# A helical minibinder against a Rhodohalobacter CHRD domain-containing protein

The target, a CHRD domain-containing protein from Rhodohalobacter (possibly one domain of it), has the sequence: MSINRNQKQGRSDMKSYVITIILFVACFANVEAQQKHSVIMTGLDVVPDVHTPASGGGEAWVESDTLYVRLKFENLQAPYYTSNIHYGEEGENGNPIYKLTPSLSEDHLSGTFDPENNKFALSDAMKEAFENGNLYITIASEQHQRGELRGQIDGF

The starting design, a 66-residue minibinder, has the sequence: MDEDEREKEEIAEQFREALEAHLERNGNPGDAEFYAEEAGKIEKLAEDNPLDEFRAMLKHLIEILA

Predicted structure:
Amino acid sequence: MSINRNQKQGRSDMKSYVITIILFVACFANVEAQQKHSVIMTGLDVVPDVHTPASGGGEAWVESDTLYVRLKFENLQAPYYTSNIHYGEEGENGNPIYKLTPSLSEDHLSGTFDPENNKFALSDAMKEAFENGNLYITIASEQHQRGELRGQIDGF
Amino acid sequence: MDEDEREKEEIAEQFREALEAHLERNGNPGDAEFYAEEAGKIEKLAEDNPLDEFRAMLKHLIEILA
């Protein structure tokens, strides 16, 4: 009886300690959990599709009603022209709503988009579009000024 | 199947594996329809591009998913 009581007391103290650690980790995980949406960009997603060896992509996420975008791309068929975020479902063309700002390679055929320079305030309508996968990104070149690469933000 | 087509199939499988791992890490696993659509796009890229360009494209996409 007394041996079991001592073991029970020791086990109760260890269970309390473990529960505290688990709750602490779960709390940090919930705070740090960020729903990031992958973006994969090819010419096949352009409407109508574009034949190109270029590729690109990255991720987009929302913090406090601000959309952040981090991308890279390579092997454009001509120098970079512009990049935008658009409204639209996959397979449809929509209006541009934001212009992205890249850091370009020397030949302007490759580049990156840093989230510190690519952040955009979202209205409620744009936040809903983001959550429903109805925002997409284009990267245009001088040969394909309406877009050489395209990817839905909520693609995967 | 010639050697270029065999390598394209191997690279496409590597992409599928990277995509599955990526989606699993994000808690957003795809369904059969999603993977069928992605496979069709990869097949089209393989048809449209010679091996060296296809390899560069898919290795870049795999790196993005990593």

The site centres on the target strands carrying S38, I40, S55 to G57 and K72 to E74. Around them lie a loop containing H51 and P53, a helical segment with L44 and D45, and the loop residues E90, D154 and F156. Helix 3 of the binder covers the strands and P53, helix 2 reaches L44 and the nearby acids, and helix 1 meets S38 and F156.

All structures, and the effects of all sequence changes, are inferred by computation rather than measured. Each round makes substitutions in the reference, the best design so far, and is compared with it. Substitutions come in pairs, so an effect can seldom be assigned to one alone.

## The P53 loop and L44

Round 1 introduces D48E/E53L, and computed binding goes down sharply. In the reference, D48 of binder helix 2 rests against target H51, and E53 of helix 3 against target P53. The variant cannot be placed reliably, so its contacts are unknown. A longer acid may fit poorly beside the histidine, or leucine may be unsuited to the loop's edge.

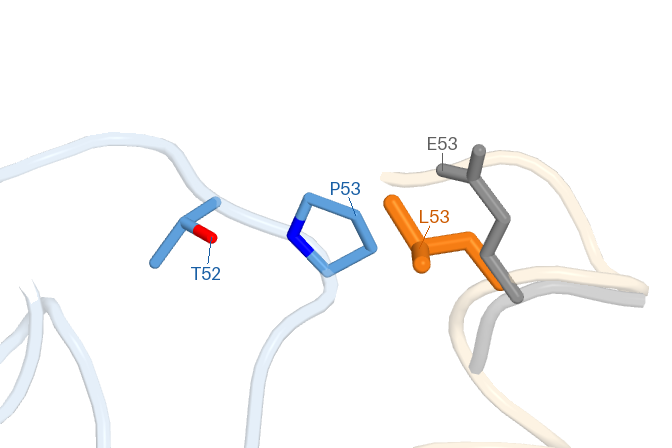
E53L, laid onto the earlier pose near target T52 and P53, with the old side chain gray, the new one orange and target residues blue. Each close-up shows one of several predicted models, with close polar atoms joined by dashes; the discussion ignores those that don't recur across predictions.

With L19I/N49Q in round 2, the modelled interface deteriorates greatly. Binder position 19, in helix 1, has no lasting target contact with either side chain, and loop position 49 only grazes target H51, T52 and P53. Yet the binder shifts. Its F34 leaves target F156 and its K44 leaves target L44, and although its Y35 gains I40, its D31 and E38 approach the like-charged D154 and D45. The harm may therefore arise indirectly, through how the helices sit.

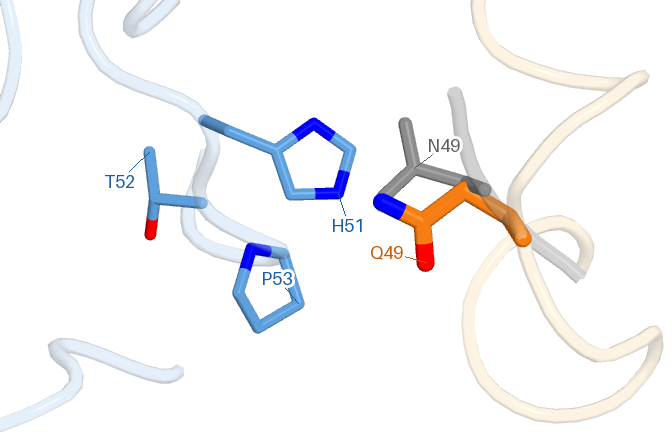
N49Q beside target H51, T52 and P53.

Round 3 tests K44E/L45F, which is predicted to be severely damaging. Both helix 2 residues originally lie against target L44, and no dependable arrangement emerges for the variant. Glutamate offers less hydrocarbon than lysine and brings negative charge toward an acidic region, while phenylalanine may be too bulky.

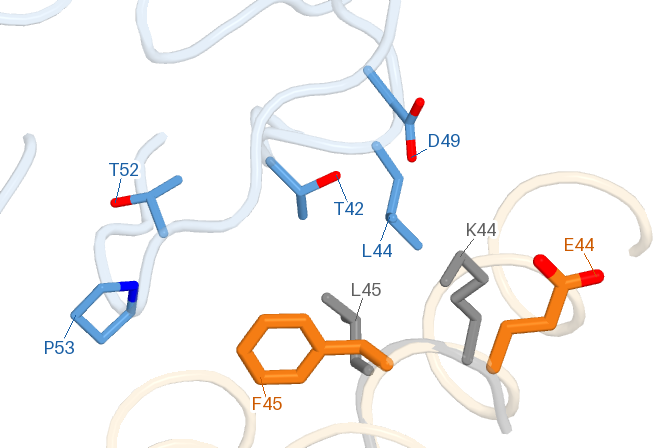
K44E/L45F, laid onto the earlier pose near target T42, L44, D49, T52 and P53.

The N26S/M57V variant of round 4 is expected to be a weaker binder. Binder loop residue N26 skims target K36, S38 and F156, whereas serine skims only K36. In helix 3, V57 keeps methionine's contact with target P53, but the binder moves. Its E53 loses P53, its F34 trades F156 for D154, and new contacts from its K41 to D45 and its N49 to H51 do not compensate. A short, branched valine may fit the proline less well than flexible methionine.

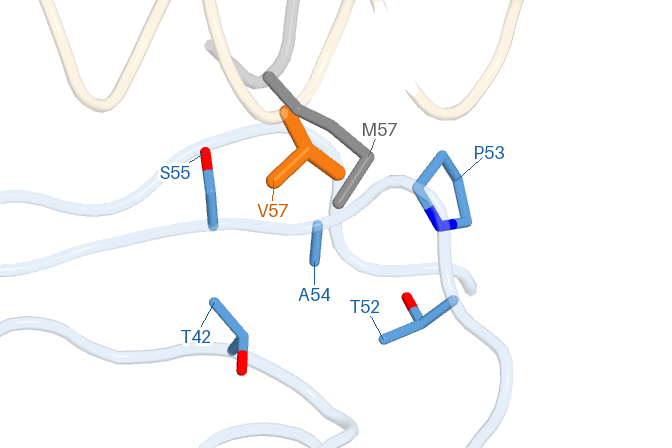
M57V with target T42 and T52 to S55.

## The central strands and their borders

Computed binding falls steeply in round 5, with L61M/E63Y. In the reference, helix 3 sets L61 against target I40 and S55, and E63 forms a salt bridge with target K72. The variant's position is too uncertain to read contacts from. Tyrosine cannot make that bridge, and methionine reshapes a central hydrophobic contact, so either could be responsible.

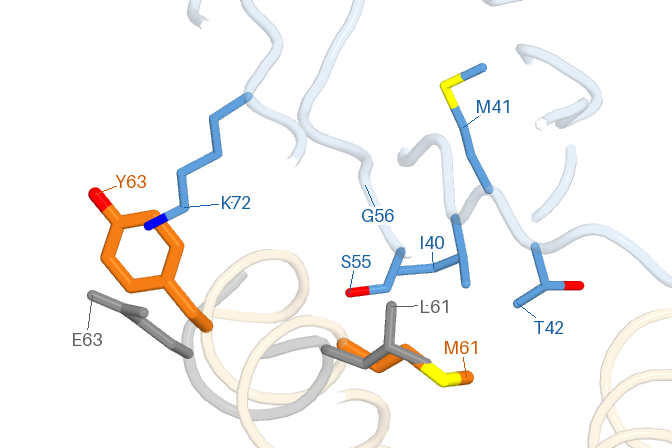
L61M/E63Y, laid onto the earlier pose near target I40 to T42, S55, G56 and K72.

Round 6 makes L19G/L23I in helix 1 and gives a far weaker predicted binder. Position 19 still has no stable target contact, and I23 loses leucine's contact with target F156. Binder H22 loses its hydrogen bond to S38, binder F34 moves from F156 to S38 and I40, and binder D31 nears the acidic D154. Glycine favors helices poorly and removes a hydrophobic side chain, which may unsettle helix 1.

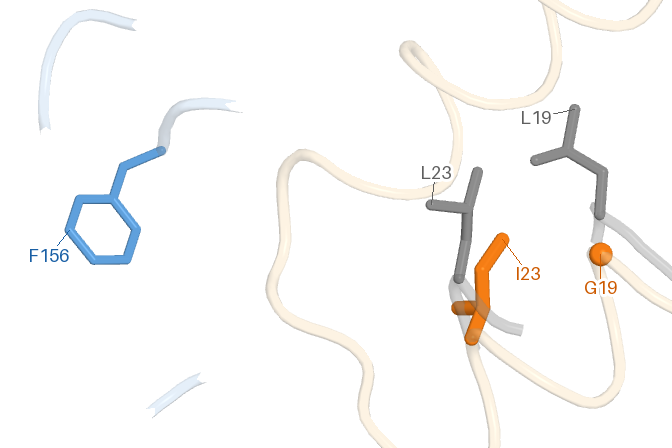
L19G/L23I, shown with target F156.

In round 7, E63K/I64L causes the modelled interface to deteriorate markedly. Binder L64 covers target G56, G57 and K72 just as isoleucine does. K63, however, gives up the salt bridge to K72 without finding another partner, and binder H60 also loses K72. An unpaired charge is a plausible cost, though leucine's different shape over the glycines may matter too.

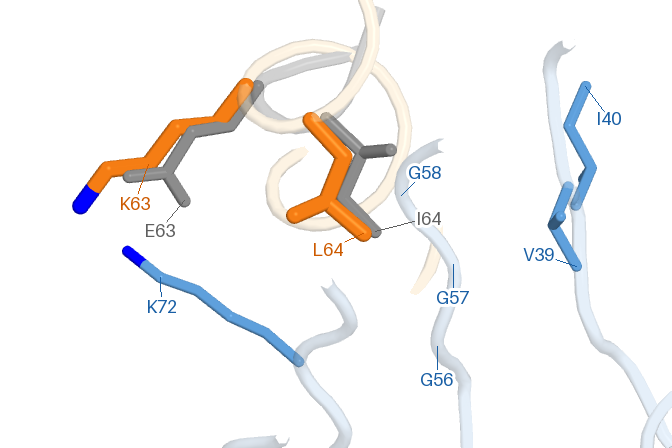
E63K/I64L with target V39, I40, G56 to G58 and K72.

K41A/H60N, in round 8, is predicted to be highly damaging. Binder K41 in helix 2 normally forms salt bridges with target D45 and E90, while H60 in helix 3 hydrogen-bonds to target S55 and lies across K72, F73 and E74. No credible complex is obtained. Alanine removes the charge, and asparagine, though able to hydrogen-bond, lacks the ring's broad surface.

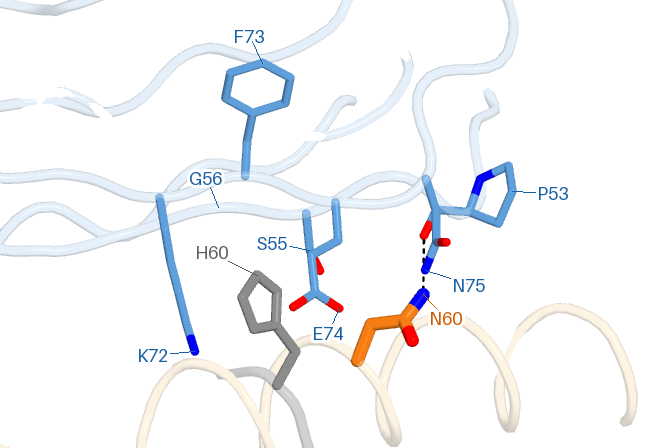
H60N with target P53, S55, G56 and K72 to N75.

Round 9 combines A56D/M57V in helix 3, and computed binding drops a long way. Binder A56 had brushed target E74 and M57 had rested on P53, but the variant finds no well-defined placement. Aspartate would put one acid beside another, possibly compounding a poor fit of valine.

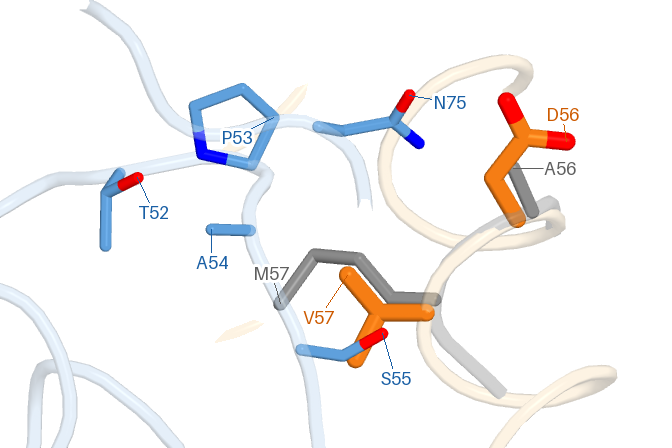
A56D/M57V, laid onto the earlier pose near target T52 to S55 and N75.

The design from round 10, N28F/M57R, is expected to be a much weaker binder. Binder loop residue N28 lies at the fringe of target F156, but the unreliable model cannot show whether phenylalanine pairs with that ring. Arginine, meanwhile, brings a large charged group to the nonpolar contact with P53.

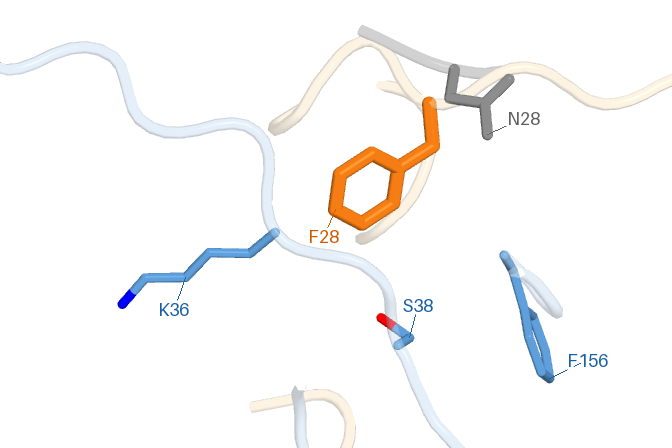
N28F, laid onto the earlier pose near target K36, S38 and F156.

Round 11 brings D48V/M57L, and the modelled interface deteriorates substantially. Binder V48 only grazes target H51, L57 retains P53, and H60 loses target K72. These modest differences explain little of so large a fall. Every replacement of M57 has accompanied a decline, suggesting that its shape matters as well as its hydrophobicity.

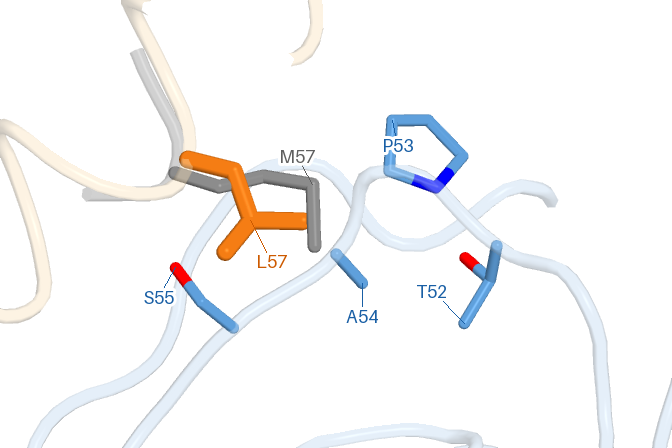
M57L with target T52 to S55.

## Helix 2 and the acidic patch

For N26S/E37K in round 12, computed binding goes up. Binder E37 had no persistent target contact, but K37 lies against target E90 and forms a salt bridge with it. Binder S26 now just brushes Q35. Binder F34 exchanges F156 for I40 and D154, and binder D31 comes near D154 despite their like charges. The new salt bridge is the likelier source of the gain, since N26S also appears in the weaker design of round 4, but neither substitution is tested alone. Both are carried into the new reference.

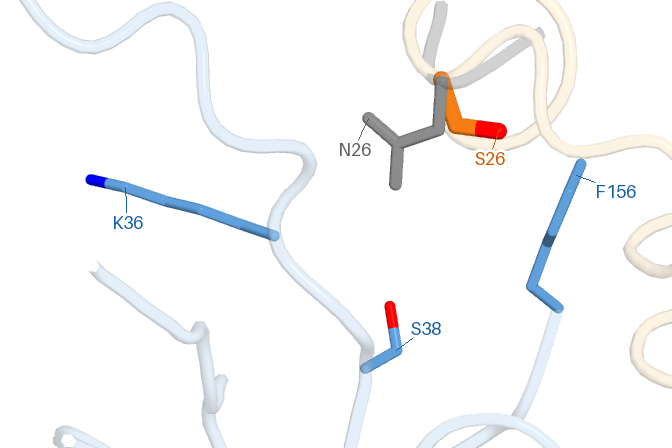
N26S with target K36, S38 and F156.

Round 13 applies K41E/N49L to this reference and is predicted to be very damaging. Binder E41 still touches target L44, but the salt bridges to D45 and E90 give way to a like-charge encounter with D45. Binder L49 has only marginal contact with P53, and L65 replaces F34 against target I40. Together with round 8, this suggests that the acidic patch needs a positive charge at position 41.

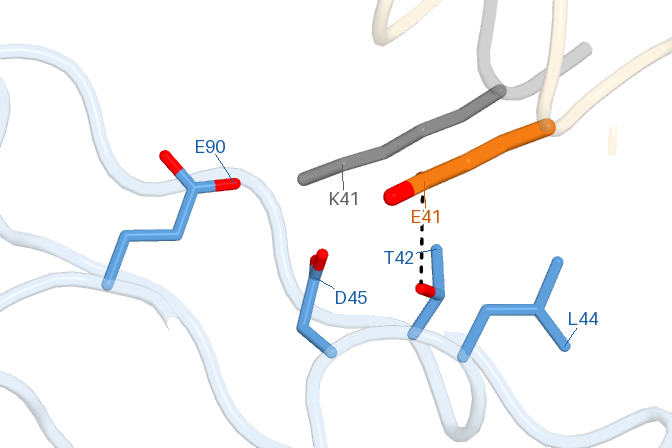
K41E with target T42, L44, D45 and E90.

The E53D/A56V pair of round 14 is predicted to be tolerated, leaving computed binding about level. Binder D53 keeps the contact with target P53, V56 skims E74 and N75, and L65 regains I40. These peripheral positions seem to accept a shorter acid and a small neutral side chain. The reference is unchanged.

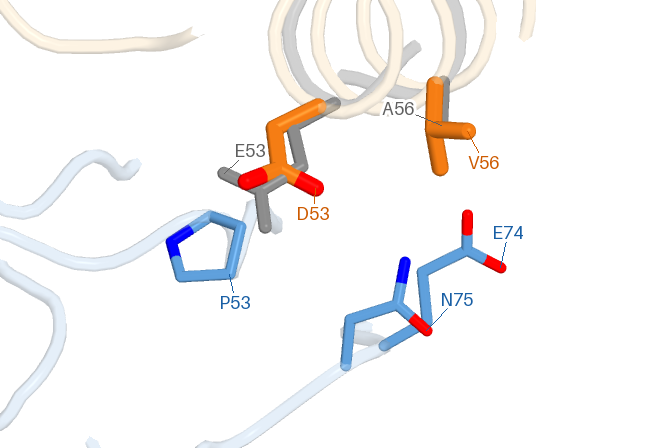
E53D/A56V with target P53, E74 and N75.

## I40 and the surrounding rim

With F34L/L61M, round 15 yields a design expected to be a weaker binder. The ring of binder F34 spans target S38, I40 and D154, whereas leucine scarcely reaches D154. Binder M61 keeps I40 but loses S55, E38 loses I40, and I64 loses K72. New contacts from binder H60 to G56 and L65 to I40, and the departure of D31 from D154, do not make up the difference. Poorer coverage of the strands is a reasonable explanation.

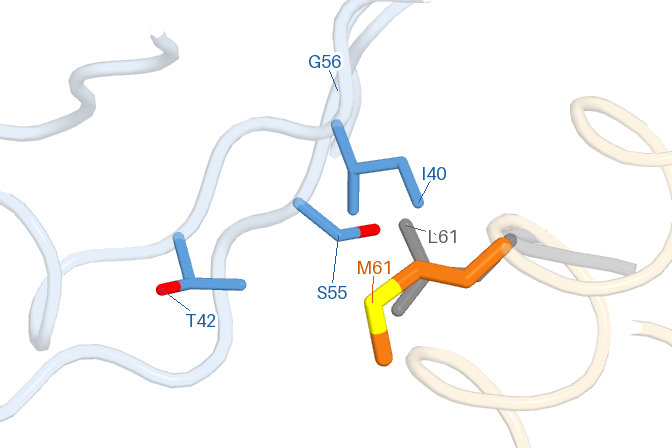
L61M with target I40, T42, S55 and G56.

Round 16 tries N28L/A56K, and the modelled interface deteriorates. In this reference, binder N28 hydrogen-bonds to target Q35, and leucine trades that bond for contact with F156. Binder K56 brushes N75 and forms no salt bridge with E74. The lost hydrogen bond may outweigh both the new packing and the withdrawal of binder D31 from D154.

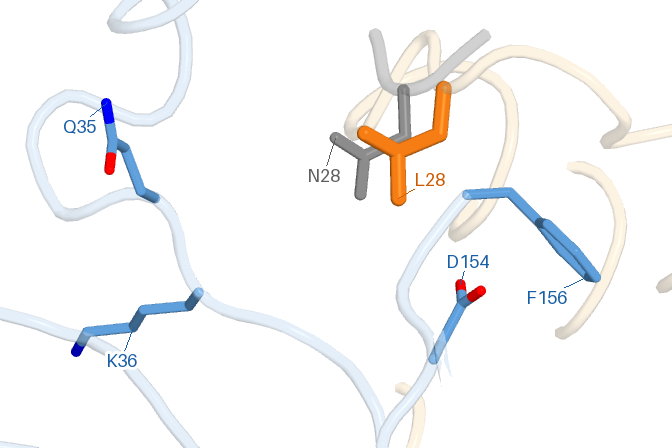
N28L with target Q35, K36, D154 and F156.

E38D/D48E in round 17 sends computed binding far down. The shorter binder D38 leaves target I40 and just reaches G155. Binder E48 makes a backbone hydrogen bond with H51 but brings its charge close to target D49. Binder F34 swings from I40 to F156, and the return of L23 to F156 and L65 to I40 offers no rescue. Position 38 may need length to reach I40, and the longer acid at 48 may be repelled.

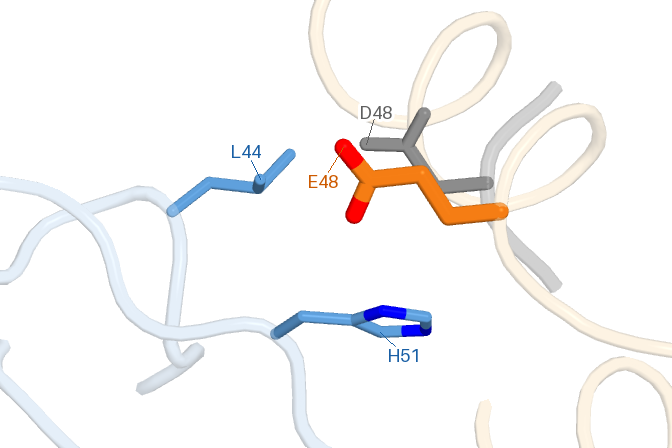
D48E with target L44 and H51.

Round 18 introduces E38Q/E63R, which is predicted to be advantageous. Binder Q38 keeps glutamate's length and its contact with target I40 while shedding the charge. Binder E63, only weakly in touch with K72 in this reference, becomes an arginine that forms a salt bridge with target E74, a partner lysine did not find in round 7. Binder L65 regains I40, although H60 and I64 lose K72 and K41 packs less closely against D45. Either substitution may supply the gain, and both enter the reference.

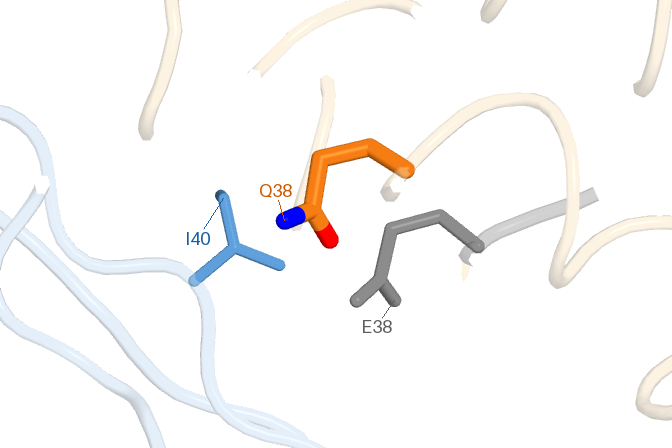
E38Q beside target I40.

In round 19, D48A/N49L gives a weaker predicted binder. Binder D48 now makes a backbone hydrogen bond with target H51, which A48 merely grazes. Position 49 stays at the margin of H51, T52 and P53, and binder L65 loses I40. The native aspartate and asparagine may help hold the end of helix 2 against this loop. The reference stands.

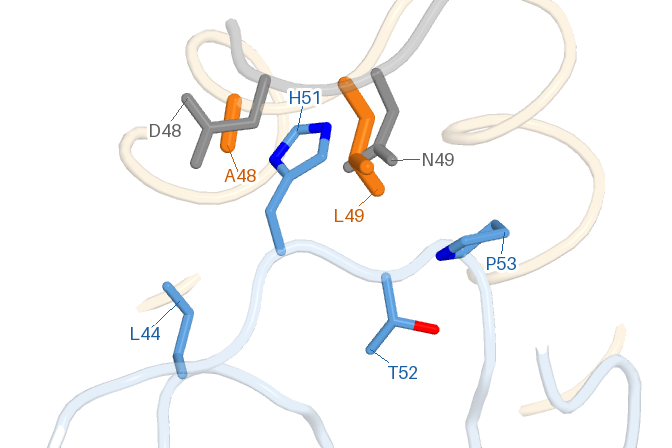
D48A/N49L with target L44 and H51 to P53.

## What the target asks of a binder

The best design overall is that of round 18, carrying N26S/E37K/E38Q/E63R. It is expected to bind more strongly than the starting design, and its interface is modelled with confidence.

Its sequence is: MDEDEREKEEIAEQFREALEAHLERSGNPGDAEFYAKQAGKIEKLAEDNPLDEFRAMLKHLIRILA

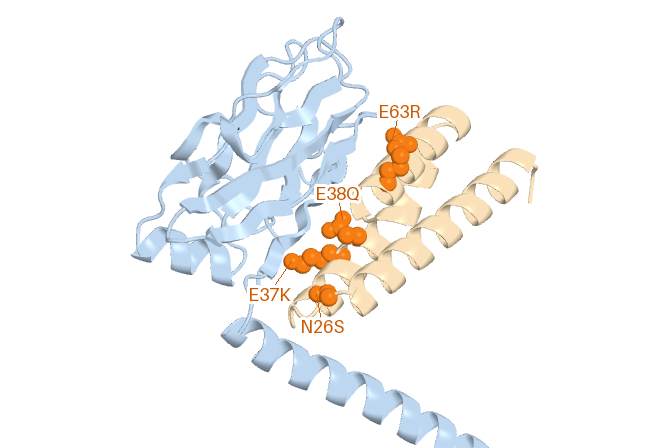
The final complex, with the target pale blue, the binder pale orange and side chains that differ from the start as orange spheres.

The predictions favor a closely fitted, largely nonpolar centre. Target I40 is covered by an aromatic ring at binder position 34, a long neutral side chain at 38 and leucines at 61 and 65. Binder I64 lies over the target's G56 and G57, M57 over P53, and K44 and L45 against L44. Binder histidines 22 and 60 hydrogen-bond to target S38 and S55.

Around this centre, the predictions favor positive charges that reach an acidic partner: binder K37 with target E90, K41 with D45, and R63 with E74. They also favor keeping binder D48 and N49 beside the H51 loop, while D53 and V56 are accepted together.

The changes to avoid, with the caution that all were tested in pairs, are new acids at binder positions 41, 44 and 56, a shorter side chain at 34 or 38, and replacement of M57, H60 or L61. Even conservative swaps accompany predicted losses, as do both changes to binder L19, which has no stable contact with the target.